User: The target is a glutaredoxin domain-containing protein from Bacillus: MKKIITVYGSDNCQFCIMLKIWLEKNGIKYAMKDVNQNDVKIEFQTYNAQGIPLIIIKDLETRTEQKIVGFNEERLKNAIIK

The starting antibody Fv, with residues prefixed H: or L: (the target's go bare) and numbered sequentially along each chain, is: VH: QVQLQESGPGLVKPSETLSLTCTVSGFSSDIVMLHWVRQAPGKGLEWLGVIILDLRTYYNTPFTSRLTISVDTSKNQFSLKLSSVTAADTAVYYCARVDDNYNIHWGQGTLVTVSS VL: EIVLTQSPDFQSVTPKEKVTITCRASQSVGNYLHWYQQKPDQSPKLLIKHASELASGIPSRFSGSGSGTDFTLTINSLEAEDAATYYCQQNLWLPWTFGQGTKLEIK

All structures and binding changes here are a model's predictions, not measurements. What does H:I31V do in the first trial?

Reply: Predicted binding is about the same, so the starting design remains the incumbent. In CDR-H1, H:I31 rests against M18, I21 and W22 on a target helix. Valine, one carbon smaller, keeps M18 and W22 but lets go of I21, and H:Y102 loses its packing against F71, at no evident cost.

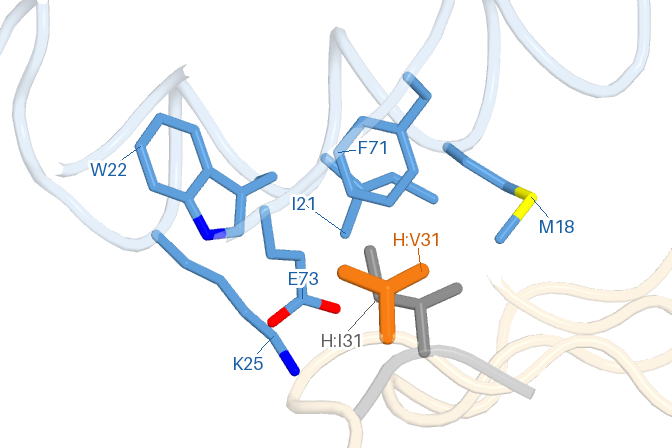
H:I31V near M18, I21 and W22, with the old side chain gray, the new one orange and target residues blue. In every panel, a dashed line is a polar contact in that particular model; the text counts only contacts that most of the models share.

User: What about H:Y58F, in CDR-H2?

Reply: The calculation has no real preference, and the incumbent stays. Both rings lie against I17, which suggests that the tyrosine hydroxyl adds little.

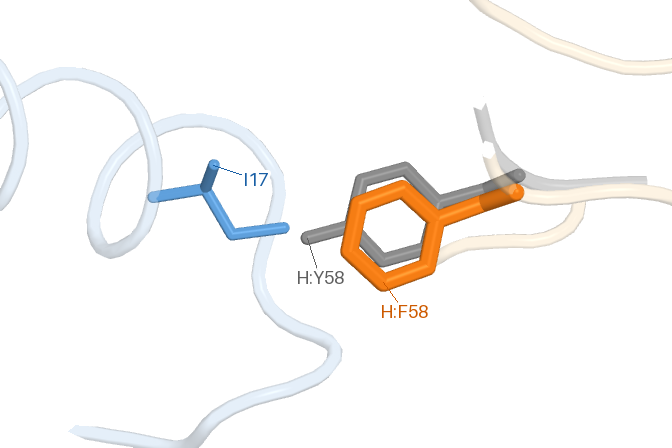
H:Y58F beside target residue I17.

User: How does L:N91I fare, in CDR-L3?

Reply: It leaves predicted binding essentially unchanged and is not kept. The backbone hydrogen bond from L:N91 to Q14 gives way to isoleucine packing against F15. Elsewhere, L:W96 settles against Q14 while H:D54 leaves I21, so the gains and losses may cancel.

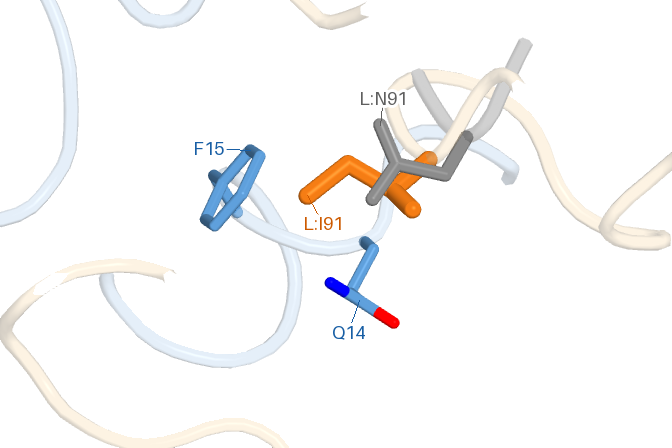
L:N91I with target residues Q14 and F15.

User: And H:R56I/L:L94N together?

Reply: The pair is disfavored by the calculation. In the incumbent, H:R56 leans on I21, while L:L94 touches Q14 and shares a backbone-to-backbone hydrogen bond with N12. The model cannot place the variant reliably, so its new contacts are unknown, and neither swap can be blamed alone.

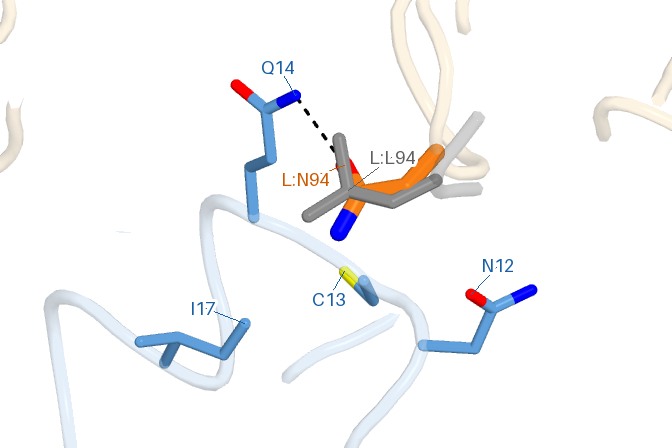
L:L94N near target residues N12, C13, Q14 and I17.

User: What happens with H:M33A, in CDR-H1?

Reply: This variant is predicted to bind more weakly. H:M33 lies across Q14 and M18, and with alanine no dependable bound arrangement emerges. A lone methyl group is probably too short to cover that stretch of helix.

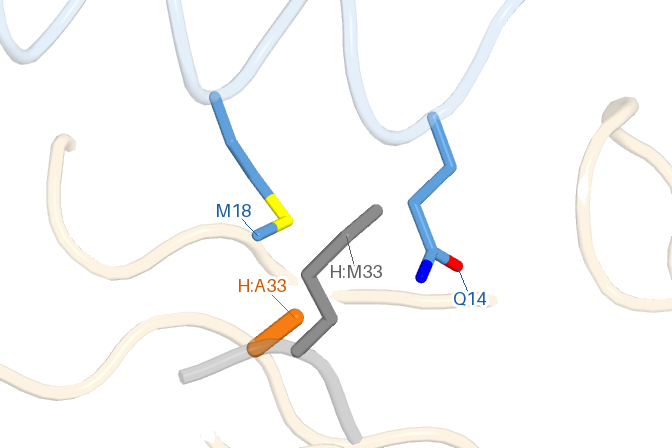
H:M33A with target residues Q14 and M18.

User: What does H:Y58T do?

Reply: The calculation disfavors it. Tyrosine reaches I17, whereas threonine makes no consistent contact with the target. H:I31 also loses I21 and W22, although H:V32 picks up M18. Since phenylalanine is tolerated here, the ring seems to be the useful part.

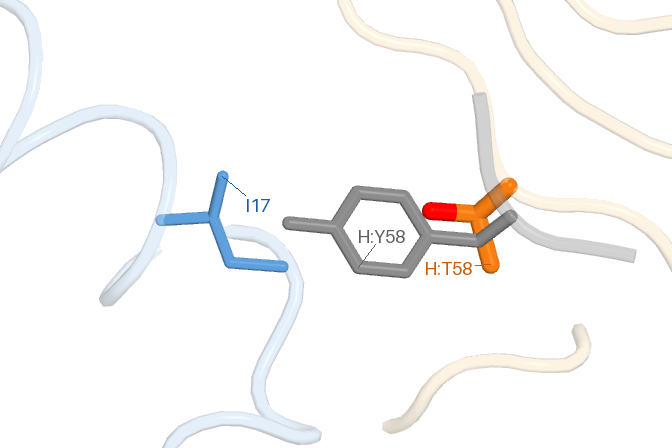
H:Y58T beside target residue I17.

User: How about H:D30T/H:M33F?

Reply: Weaker binding is predicted. H:D30 sits near the like-charged E73, and threonine turns that encounter into a hydrogen bond. H:F33 keeps Q14 and M18 and adds I17, while H:I31 loses I21. These mostly attractive changes do not readily explain the result, and the trial does not separate the two swaps.

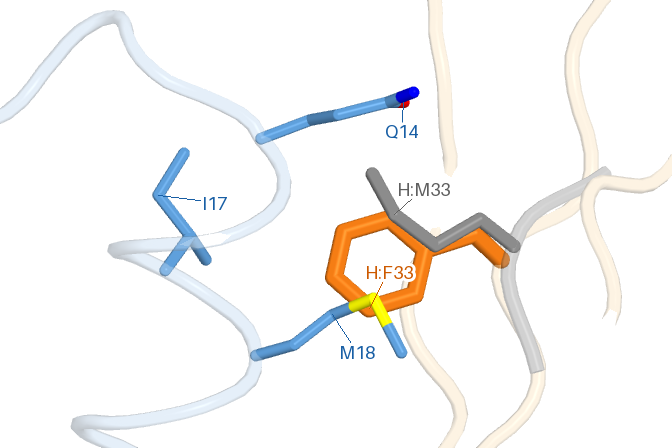
H:M33F with target residues Q14, I17 and M18.

User: And H:M33E?

Reply: It is disfavored by the calculation. Glutamate holds on to M18 but not Q14. The L:N91 backbone bond to Q14 and the H:Y102 packing against F71 go too, though H:R56 gains a salt bridge with E24. A likely problem is the cost of pulling a charged group out of water into a largely nonpolar patch.

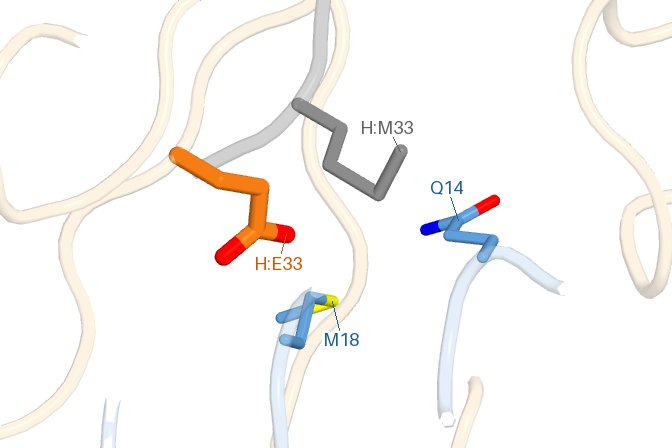
H:M33E with target residues Q14 and M18.

User: What comes of H:I31V/H:M33V?

Reply: The double swap is predicted to bind more weakly. The original residues together cover Q14, M18, I21 and W22, but the variant's placement is too uncertain to read contacts from. Because H:I31V alone is neutral, suspicion falls on the short, branched valine at H:33, or on shortening both side chains at once.

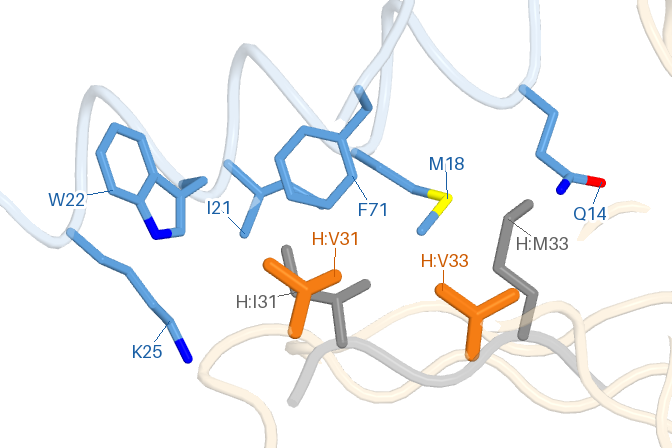
H:I31V/H:M33V near target residues Q14, M18, I21 and W22.

User: What about L:G30R, in CDR-L1?

Reply: This swap is disfavored in the calculation. Glycine only grazes Q50, in a target loop, and arginine forms a hydrogen bond to that residue's backbone. Across the interface, however, H:I31 loses I21 and W22. Accommodating arginine may shift the antibody at the expense of its packing on the helix.

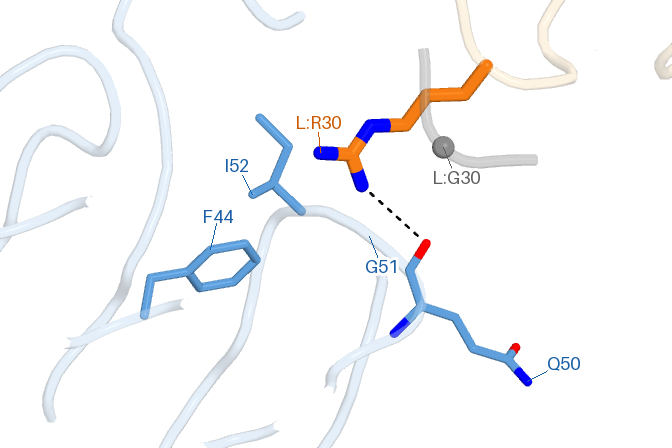
L:G30R near target residues F44, Q50, G51 and I52.

User: How does H:I52A fare, in CDR-H2?

Reply: It is predicted to bind far more tightly and becomes the incumbent. H:I52 only brushes I17 and I21, and alanine retains just a faint touch on I21. The gains lie elsewhere: H:I31 reaches F71, H:M33 reaches I17, and H:R56 forms a salt bridge with E24, although L:W96 loses its hydrogen bond to Q14. Removing a bulky side chain that makes little contact plausibly lets its neighbors seat better.

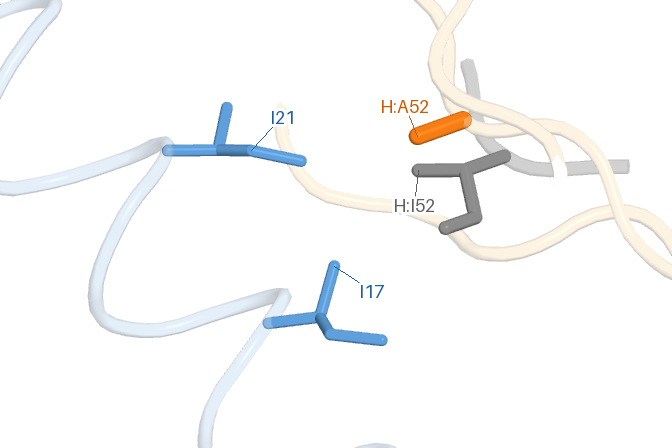
H:I52A with target residues I17 and I21.

User: With that alanine in place, what does H:D100V do?

Reply: Predicted binding hardly moves, so the aspartate stays. Either residue at this CDR-H3 position packs against F71, suggesting that the contact does not depend on the charge.

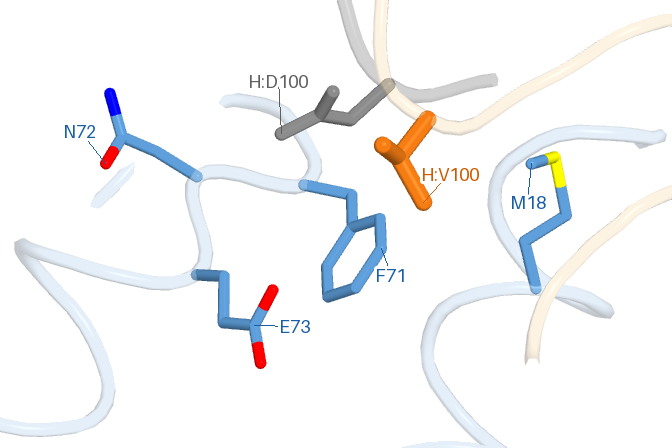
H:D100V near target residues M18, F71, N72 and E73.

User: And H:L53S, in CDR-H2?

Reply: The calculation favors it, and it joins H:I52A in the incumbent. Leucine has no lasting contact with the target, and serine merely skims I21. H:R56 loses both I21 and its salt bridge with E24, and H:Y58 loses a contact with N12. The contacts do not explain the gain, though a small polar residue may suit this loop better.

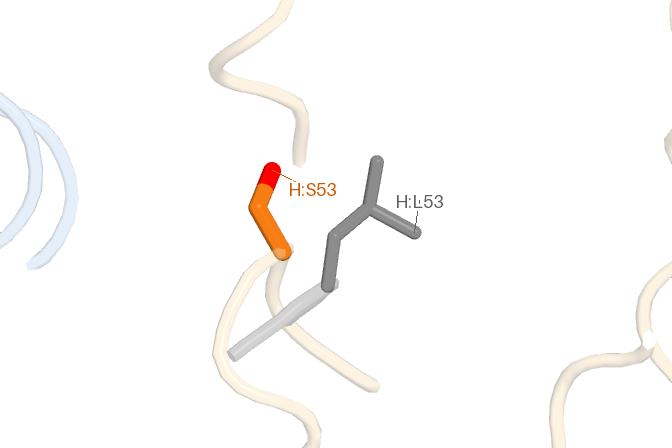
H:L53S, with no target residue close enough to be drawn.

User: What about its neighbor, H:D54L?

Reply: Much weaker binding is predicted, and the incumbent stands. Aspartate rests against I21, but leucine, although hydrophobic, finds no stable contact. H:V98 loses Q14 and H:D100 loses F71, even as H:R56 regains I21 and E24 and L:W96 recovers its hydrogen bond to Q14. Aspartate may support a loop shape that positions the rest of the interface.

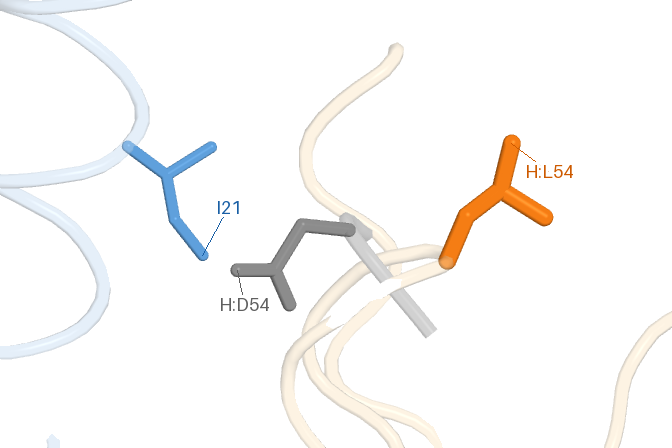
H:D54L beside target residue I21.

User: What happens with H:I31V/H:L34R?

Reply: The pair is favored by the calculation, and both swaps enter the incumbent. H:V31 keeps the isoleucine's contacts with M18, I21, W22 and F71, and its backbone now forms a hydrogen bond to E73, as does that of H:D30. Neither leucine nor arginine at H:34 steadily touches the target, so any effect there is probably indirect. H:I31V is neutral in the starting design, but its surroundings now differ, so neither swap can take sole credit.

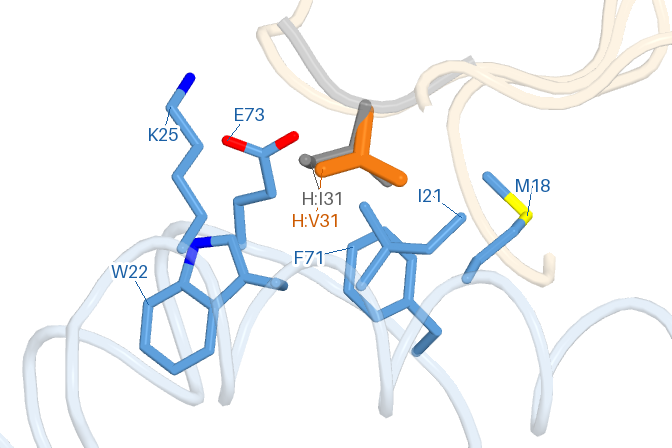
H:I31V near target residues M18, I21, W22, F71 and E73.

User: How does H:M33F/H:Y58K do?

Reply: It is predicted to bind far more weakly and is not kept. H:F33 retains Q14, I17 and M18 and adds I21. H:K58 trades the ring's packing on I17 for a hydrogen bond to N12, and the H:D30 backbone loses its bond to E73. Crowding at H:33 and the missing ring at H:58 would each fit earlier trials, but their shares cannot be separated.

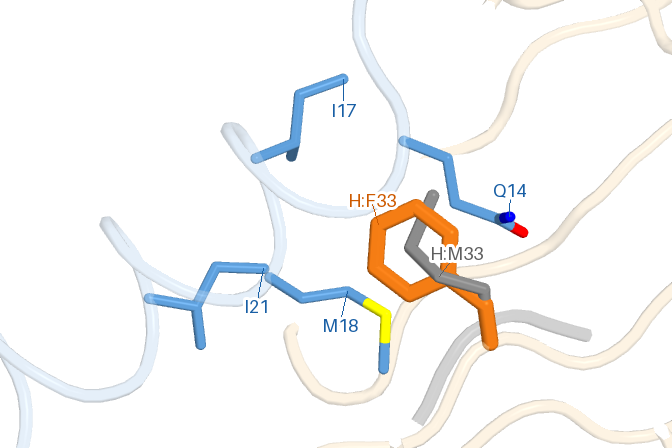
H:M33F with target residues Q14, I17, M18 and I21.

User: Which design is best overall, and what does this target want from a binder?

Reply: The best carries H:I31V/H:L34R/H:I52A/H:L53S and is predicted to bind far more tightly than the start, with a confidently modelled interface. Its sequence is: VH: QVQLQESGPGLVKPSETLSLTCTVSGFSSDVVMRHWVRQAPGKGLEWLGVIASDLRTYYNTPFTSRLTISVDTSKNQFSLKLSSVTAADTAVYYCARVDDNYNIHWGQGTLVTVSS VL: EIVLTQSPDFQSVTPKEKVTITCRASQSVGNYLHWYQQKPDQSPKLLIKHASELASGIPSRFSGSGSGTDFTLTINSLEAEDAATYYCQQNLWLPWTFGQGTKLEIK

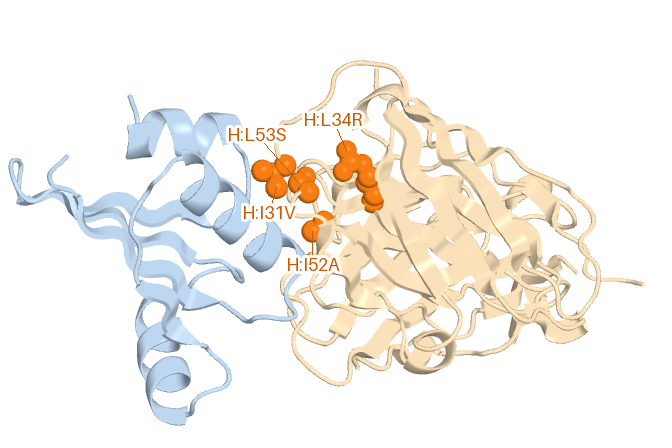
The whole final complex, with the target pale blue, the binder pale orange and side chains that differ from the start as orange spheres.

The predictions favor nonpolar cover for the helix face bearing I17, M18, I21 and W22. That means valine or isoleucine at H:31, flexible methionine at H:33 and an aromatic ring at H:58. Nearby, they prefer small residues, alanine at H:52 and serine at H:53, with aspartate retained at H:54. Arginine at H:34 is supported only alongside H:V31.

Around that patch, the favored design surrounds Q14 with hydrogen bonds from H:H35 and the backbones of L:N91 and L:L92. L:L94 pairs backbones with N12, while L:W93 spreads over S10, N12, C13 and I52. L:Y32 and H:N101 meet F15, H:N101 also pairs backbones with F71, and H:D30 forms a salt bridge with K25 as the CDR-H1 backbone bonds to E73. Most of these positions are not varied alone, so their side-chain preferences remain open.

The predictions argue against shortening or charging H:33, removing the ring at H:58, and placing leucine at H:54 or arginine at L:30. Both pairs containing H:F33 are also disfavored. An added hydrogen bond or salt bridge is no assurance of tighter predicted binding, especially when packing is lost elsewhere.